An arginine on one of the target's helices stands out in this binding site, forming a salt bridge with the starting binder beside a stretch of mostly nonpolar surface. The target is an anti-sigma factor antagonist from Streptomyces, and the binder is a 125-residue nanobody. All structures and binding effects described here are predicted by computation, and none has been measured in the laboratory.

Target sequence: MIQPRPLTVDHTSDRRGTLLTLCGELDYEATGCVQEALRHVRLSAGERLVLDLSAVTFCDSNGVTLLVGAHRTARAQDADLAVTGLLPPVAKVLRITGLDTVLAVYGTPEEAFADVP

Starting nanobody: EVQLQASGGGFVQPGGSLRLSCAASGYIFSDYFIGWFRQAPGKEREFVSAISASSSGSTYYADSVKGRFTISRDNSKNTVYLQMNSLRAEDTATYYCAPAVLLDDKIINLEFGYWGQGTQVTVSS

The predicted pose of the binder on its target:
């Protein structure tokens, strides 16, 4: 039996907001880890929450719900959400759900923080 | 997790009416919507209408269907209805219902892998 590696989340502060670096699969098993990380996010108005998804290889409907929750976490603090480093499977999920019309998408966290209005 | 099943499609002449049903099983969070989406052959899926799962019952419609379609909810049957009046050839599509959320005034479909289980509506001129 192969045990899947749990999704990990690393938190980094930036002058323009918060960076969460995710590694693994964005699915039901990731729910507790992501929600816990989001509970610790502190943003000032106009800052940005950035999710680096460059090491995220899978996203299902539970993952979409977690991304919705992240967006709402940022909006509740008068900030916005950007995602970066989308691999093709995850980019497809965002496109078919319509999330790519709502979330700001960048190649890298540096680009996402440079574009904070 | 909520399970949604669309039904009630059929063949109808232009100007006719149909009522689609979306039966829900399981729990629906109050900040969710139940949305109707459609996909015609050779086209991308598009939003049609949505109704809030909250007690407010707020409704949203695509511009192409405003005034012709009415979305409603019967909580005793855990069912959402789409009343489609004044049907036109351009309404021909497979119709799907799915859980959705409202983000930045856009309805986001939460169920992206369920496109093979819709109900066909055909308006024949």
């Amino acid at each position: 039996m192969i045990q899947p590696r749990p999704l990990t989340v690393d938190h980094t502060s930036d002058r323009r907001g918060t960076l969460l670096t995710l590694c693994g699969e964005l699915d039901y098993e990731a729910t507790g880890c992501v929600q816990e990380a989001l509970r610790h996010v502190r943003l000032s108005a106009g800052e940005r929450l950035v999710l680096d998804l460059s090491a995220v290889t899978f996203c299902d409907s539970n993952g979409v719900t977690l991304l919705v929750g992240a967006h709402r976490t940022a909006r509740a603090q008068d900030a916005d959400l950007a995602v970066t480093g989308l691999l093709p499977p995850v980019a497809k999920v965002l496109r078919i759900t319509g999330l790519d019309t709502v979330l700001a998408v960048y190649g890298t966290p540096e680009e996402a923080f440079a574009d904070v209005p | 997790e909520v399970q949604l099943q669309a039904s009630g499609g059929g063949f109808v002449q232009p100007g006719g009416s149909l009522r689609l049903s979306c039966a829900a099983s399981g729990y629906i969070f109050s900040d969710y919507f139940i949305g109707w989406f459609r996909q015609a052959p050779g086209k991308e899926r598009e939003f049609v209408s949505a109704i809030s799962a909250s007690s407010s019952g707020s409704t949203y419609y695509a511009d192409s269907v405003k005034g012709r379609f009415t979305i409603s909810r019967d909580n005793s049957k855990n069912t959402v209805y789409l009343q489609m009046n004044s049907l036109r050839a351009e309404d021909t599509a497979t119709y799907y219902c799915a859980p959705a959320v409202l983000l930045d005034d856009k309805i986001i479909n939460l169920e992206f892998g369920y496109w093979g289980q819709g109900t066909q509506v055909t308006v024949s001129s």

Residues are numbered sequentially along each chain, without an antibody numbering scheme. The nanobody engages the target through its CDR3 loop, where every mutation below lies. Binder V101 and L103 rest against the helix carrying target V68, while binder D104 hydrogen-bonds to target H71 and pairs with the arginine, R75. Binder K106, I108 and N109 meet the target between T97 and V102, and binder L110 and F112 lie near target S61. Each variant is compared with its parent, the best design up to that point.

## Variant 1: I108S

I108S is predicted to impair binding. In the parent, the isoleucine sits against target T97, L99 and V102. With serine, the complex cannot be modelled reliably, so its contacts are unknown. A small polar side chain probably leaves this largely hydrophobic patch poorly covered. I108 stays.

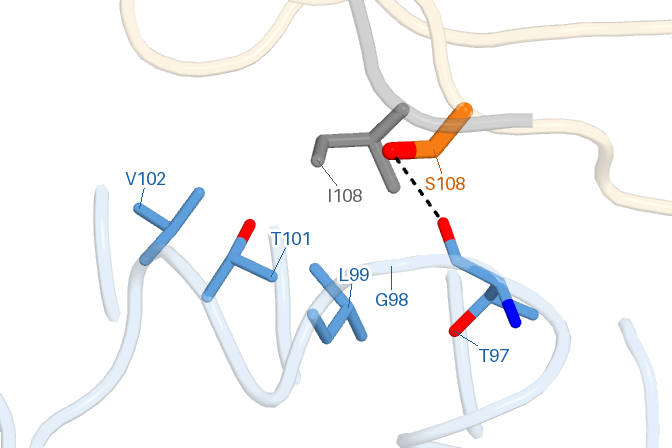
I108S near target T97, L99 and V102, with the old side chain in gray, the new one in orange and target residues in blue. Here and below, any dashes link polar atoms that lie close in one sampled model; the text follows the consensus of the predictions, so the two can differ.

## Variant 2: F112H

F112H is predicted to improve binding. The phenylalanine lies against target D60, S61, V64, V93, I96 and T97. Histidine keeps contact with D60 and V93 and adds a hydrogen bond to the backbone of target C59. A ring with polar nitrogens may better suit this spot, where a loop's backbone borders nonpolar side chains. This variant becomes the parent.

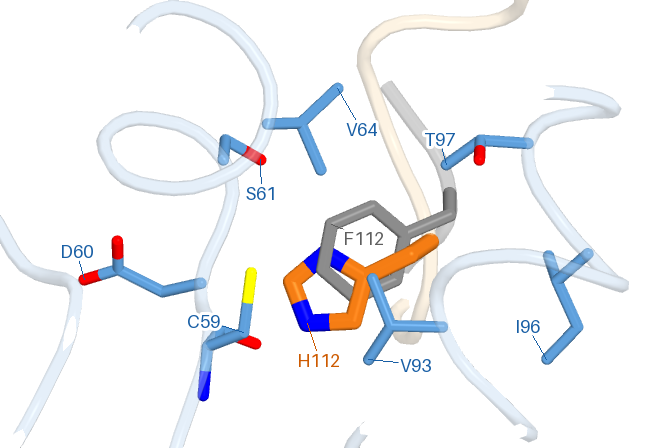
F112H among target C59, D60, S61, V93 and I96.

## Variant 3: E111R

The charge reversal E111R is expected to impair binding. The glutamate only grazes target S61, I96 and T97, and the arginine makes similarly faint contact with S61 and T97. Neither has a charged partner on the target, so the contacts do not explain the result. E111 is kept.

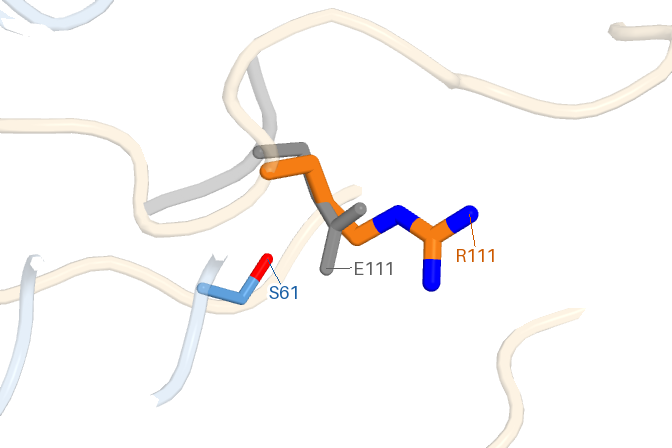
E111R beside target S61.

## Variant 4: L102W

With L102W, the prediction is impaired binding. Binder position 102 hydrogen-bonds to target R72 through its backbone both before and after the mutation. The large indole ring finds no new target contact, and the reason for the decline is unclear. The parent is unchanged.

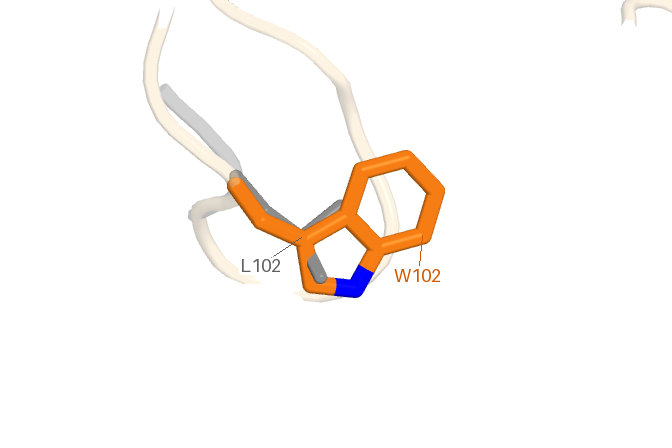
L102W, with no target residue near enough to be drawn.

## Variant 5: L110F

L110F is predicted to impair binding severely. The parent's leucine makes a backbone hydrogen bond to target S61, whereas the variant yields no dependable model of the complex. A rigid aromatic ring may be hard to accommodate against this helix. The mutation is dropped.

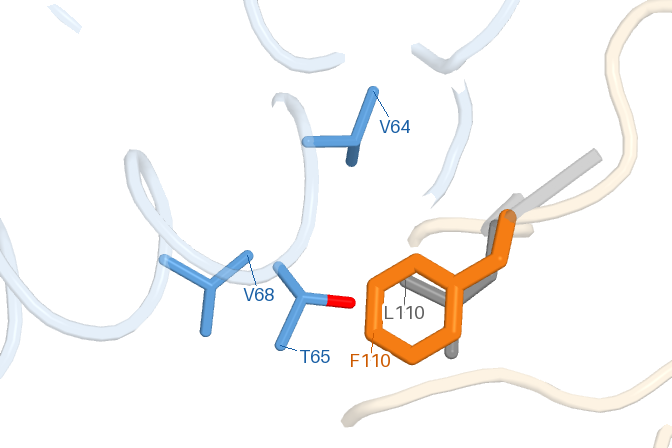
L110F next to target V64, T65 and V68.

## Variant 6: L110M and G113D

Together, L110M and G113D are predicted to improve binding greatly. In place of the leucine's backbone hydrogen bond to target S61, methionine lies along target V64, T65 and V68. Its flexible, unbranched chain may follow the helix surface in a way phenylalanine cannot.

G113 has no persistent contact with the target. The aspartate rests against target D60 and S61 and hydrogen-bonds to both the backbone and side chain of S61. A carboxylate suits these donors at the start of a helix, although it sits near the like charge of D60. Elsewhere, binder H112 gains contact with target I96 and T97, and binder L102 loses its bond to target R72. The gain cannot be assigned to either mutation alone, and both pass into the new parent.

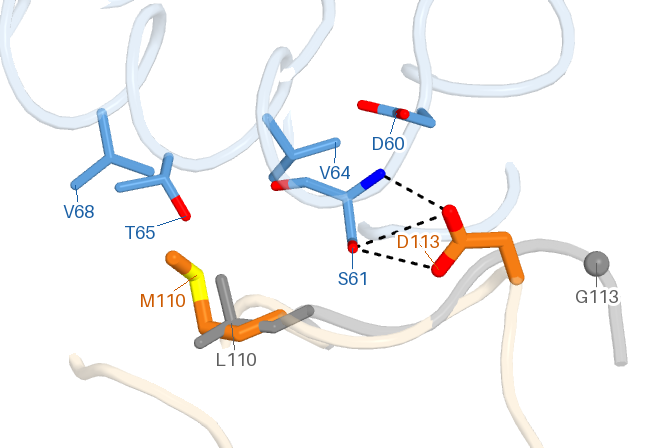
L110M and G113D with target D60, S61, V64, T65 and V68.

## Variant 7: I107W

I107W is computed to impair binding. Both side chains merely brush target T97. Binder H112 gains a hydrogen bond to the backbone of target S61 but loses contact with I96, and binder framework residue E44 loses its contact and salt bridge with target R95. The extra bulk may therefore act indirectly, by shifting how the nanobody sits. I107 remains.

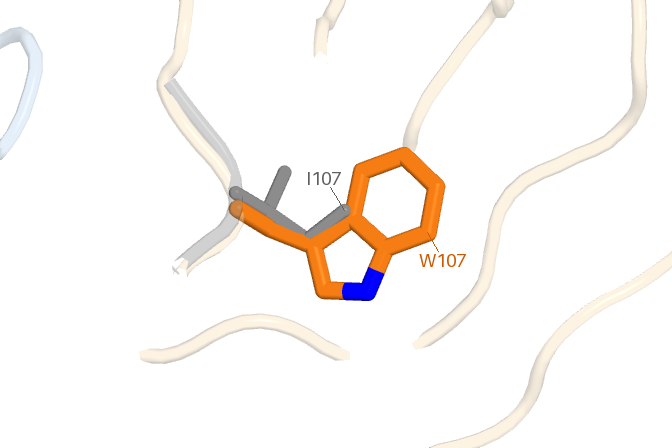
I107W, with no target residue within drawing range.

## Variant 8: L102E and K106T

The pair L102E and K106T is predicted to impair binding sharply. Like the leucine, the glutamate hardly reaches target R72, and no salt bridge forms. The threonine preserves the lysine's contact with target V102, while binder D113 fits less closely against target S61. Both mutations make the loop more negative, but the contacts do not reveal which is responsible. Neither is retained.

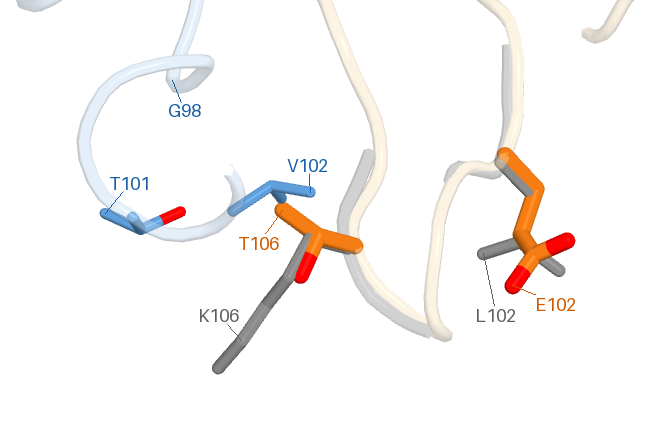
L102E and K106T, with target G98, T101 and V102.

## Variant 9: D113K

Predicted binding is strongly impaired by D113K. Lysine might seem a natural partner for target D60, yet it forms no salt bridge and only skims target I96. The aspartate's hydrogen bonds to target S61 disappear. Binder M110 and H112 pick up hydrogen bonds to S61, but H112 loses contact with target I96 and T97. The aspartate's fit at S61 appears to be worth more than relief from charge repulsion, and D113 stays.

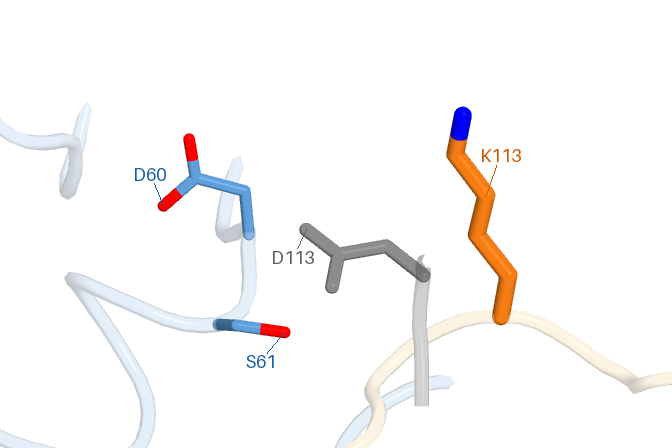
D113K beside target D60 and S61.

## Variant 10: E111D

E111D, which shortens the side chain but keeps its charge, is predicted to impair binding. Either residue makes only marginal contact with target S61, leaving the result unexplained. Since arginine also fares worse here, glutamate may be preferred for reasons within the loop itself. It is kept.

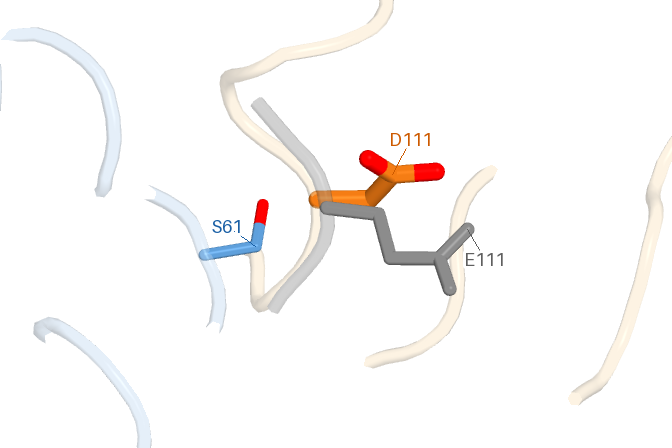
E111D near target S61.

## Variant 11: I108L

I108L is expected to impair binding substantially. The isoleucine contacts target T97, G98 and L99, while leucine gives up T97 and reaches V102. Binder M110 also loses target T65, and binder D113 draws away from target D60 and S61. The two isomers differ only in branching, which suggests that shape matters here as well as hydrophobicity. The parent stands.

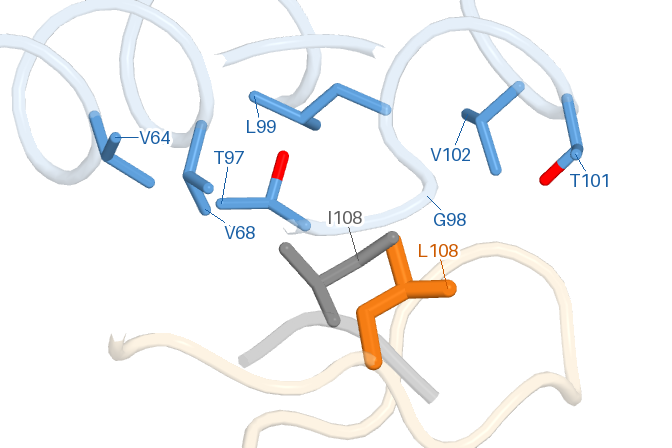
I108L among target T97, G98, L99 and V102.

## Variant 12: L102I

L102I is predicted to impair binding. The leucine's glancing contact with target R72 gives way to no lasting contact at all. Binder E111 gains a hydrogen bond to target S61, while binder D113 sits less snugly against that serine and binder E44 less snugly against target R95. As with tryptophan, the cost may be indirect, perhaps arising from loop shape. L102 is retained.

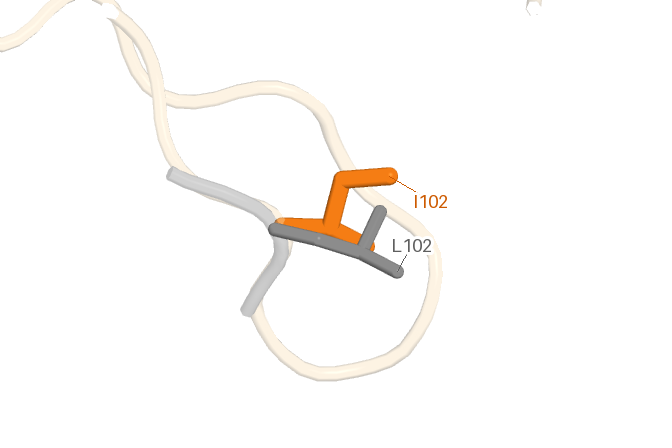
L102I, with no target residue close enough to show.

## Variant 13: L102P and D113F

Combining L102P with D113F is predicted to impair binding markedly. Proline makes a backbone hydrogen bond to target R72, which the leucine scarcely contacts. Phenylalanine leans on target F58 and D60 but cannot replace the aspartate's hydrogen bonds to S61. That loss is a plausible cause, consistent with D113K, although proline may also constrain the loop. Both mutations are discarded.

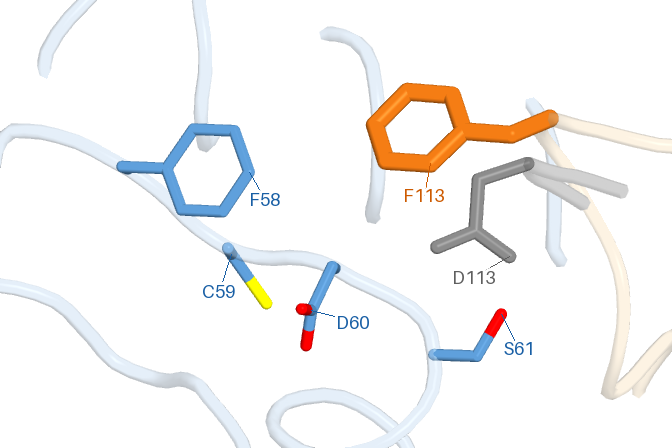
D113F with target F58, C59, D60 and S61.

## Variant 14: V101D and L103R

V101D and L103R together are computed to impair binding severely. In the parent, both residues cover target V68, and L103 also meets target H71 and V102. The variant has no reliably predicted binding arrangement. Placing charges against this nonpolar surface is probably costly, and the arginine may also be repelled by nearby target R72, but the two effects cannot be separated. The parent carries on.

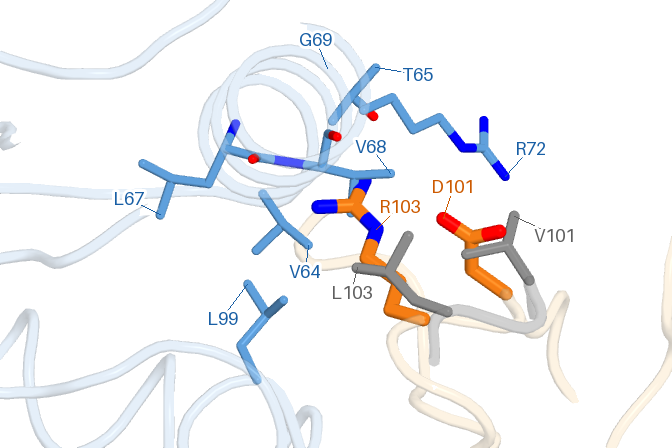
V101D and L103R overlaid on the parent's pose, near target V64, V68, R72 and L99.

## Variant 15: D113G and Y114N

For D113G with Y114N, binding is predicted to be heavily impaired. Glycine gives up all of the aspartate's interactions with target D60 and S61, and asparagine loses the tyrosine's light contact with S61. Binder H112 also parts from target T97. Because M110 is still present, the result suggests that methionine needs the aspartate alongside it, though Y114N could share the blame. Neither mutation is adopted.

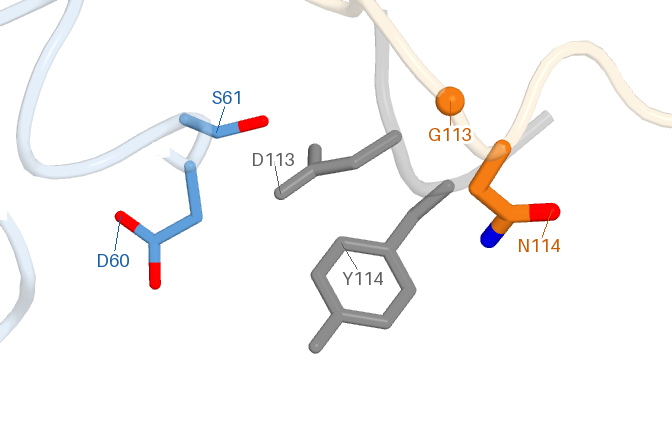
D113G and Y114N beside target D60 and S61.

## Variant 16: I108V

I108V, the removal of a single carbon, is predicted to impair binding greatly. Valine keeps target T97 and L99 but loses G98, and binder D113 fits less closely against target S61. Binder D31 gains a salt bridge with target R72, and binder H112 a hydrogen bond to the backbone of target C59, without making up the difference. Taken with serine and leucine, this suggests that the patch needs both the length and the branching of isoleucine, which stays.

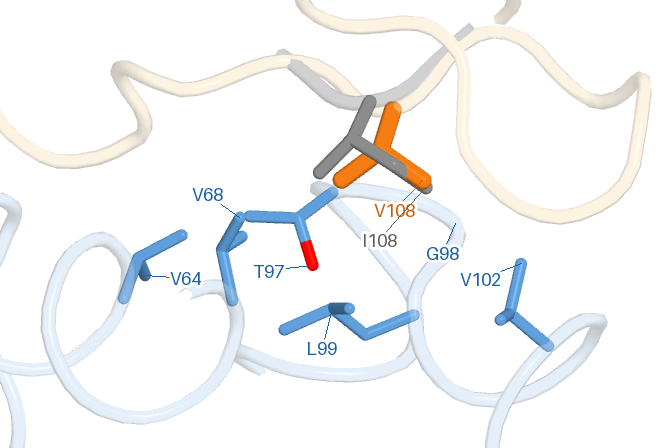
I108V among target T97, G98, L99 and V102.

## Variant 17: N109F

N109F is predicted to improve binding. The backbone-to-backbone hydrogen bond with target T97 survives, although the asparagine's additional close contact with T97 does not. In the binder's framework, W115 gains contact with target I96, while E44 loses its close fit against target R95. The ring has no firm target contact of its own, so it may help by settling the loop and framework around I96. This variant becomes the parent.

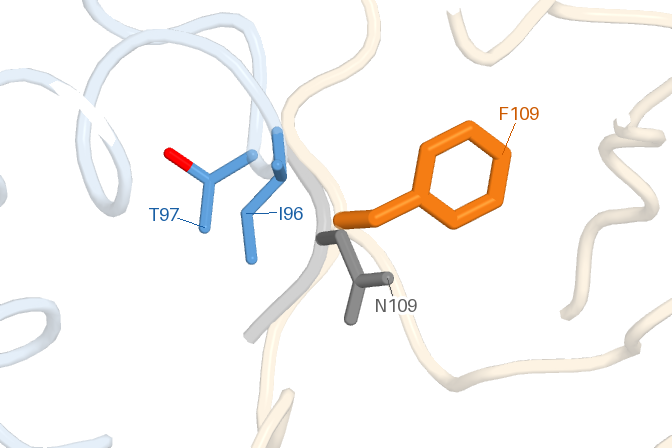
N109F beside target I96 and T97.

## Variant 18: K106R

The conservative mutation K106R is expected to impair binding. Lysine and arginine both lie against target V102. Binder E111 gains a hydrogen bond to target S61, and binder D113 loses close contact with target D60. These distant shifts offer no clear explanation, and K106 is kept.

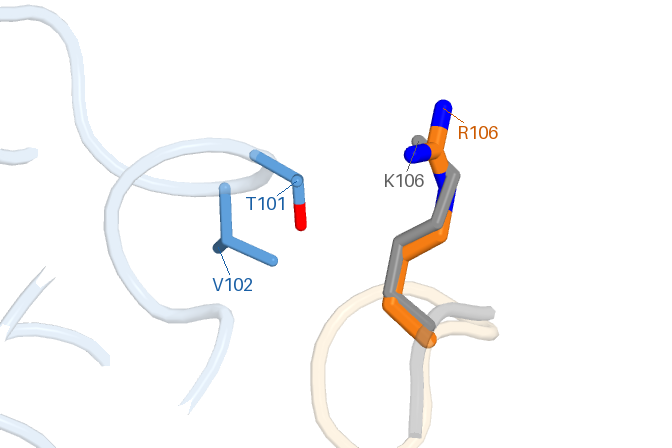
K106R next to target T101 and V102.

## The resulting design

The best design overall is variant 17, which carries N109F, L110M, F112H and G113D. Its interface is modelled with confidence, and it is predicted to bind far better than the starting nanobody.

Final nanobody: EVQLQASGGGFVQPGGSLRLSCAASGYIFSDYFIGWFRQAPGKEREFVSAISASSSGSTYYADSVKGRFTISRDNSKNTVYLQMNSLRAEDTATYYCAPAVLLDDKIIFMEHDYWGQGTQVTVSS

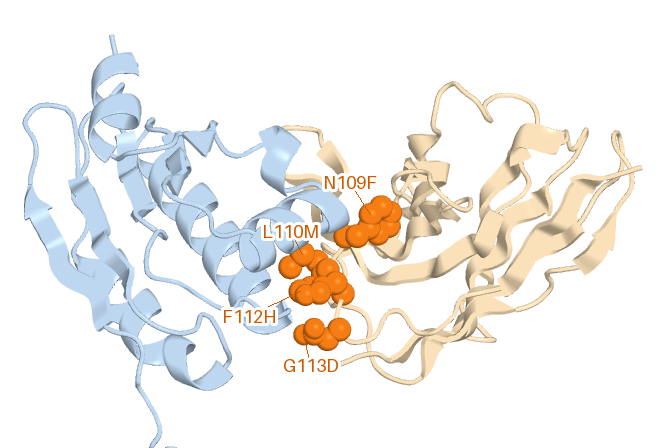
The whole final complex, with the target in pale blue, the binder in pale orange and side chains that differ from the start as orange spheres.

## What the target favors

The predictions favor nonpolar side chains of well-matched shape across the middle of the site. Binder L103 covers target V68, H71, R72 and V102, the flexible M110 follows target V64, T65 and V68, and I108 fits target T97, G98 and L99. Binder F109 holds target T97 through its backbone, while framework residues R45 and W115 rest against target I96.

At the edges, the predictions favor polar groups with specific partners. Binder D113 hydrogen-bonds to target S61 despite the neighboring D60, and histidine is preferred to phenylalanine at binder position 112, between the D60 loop and target V93, I96 and T97. At the other end, binder D104 engages target H71 and R75, although no variant tests its contribution.

The changes to avoid, by these predictions, are smaller or differently branched residues at binder position 108, phenylalanine at 110, charges introduced together at 101 and 103, and loss of the aspartate at 113. Binder L102, K106, I107 and E111 are also preferred to every replacement tried, so limited contact with the target does not mean that a position is free to change.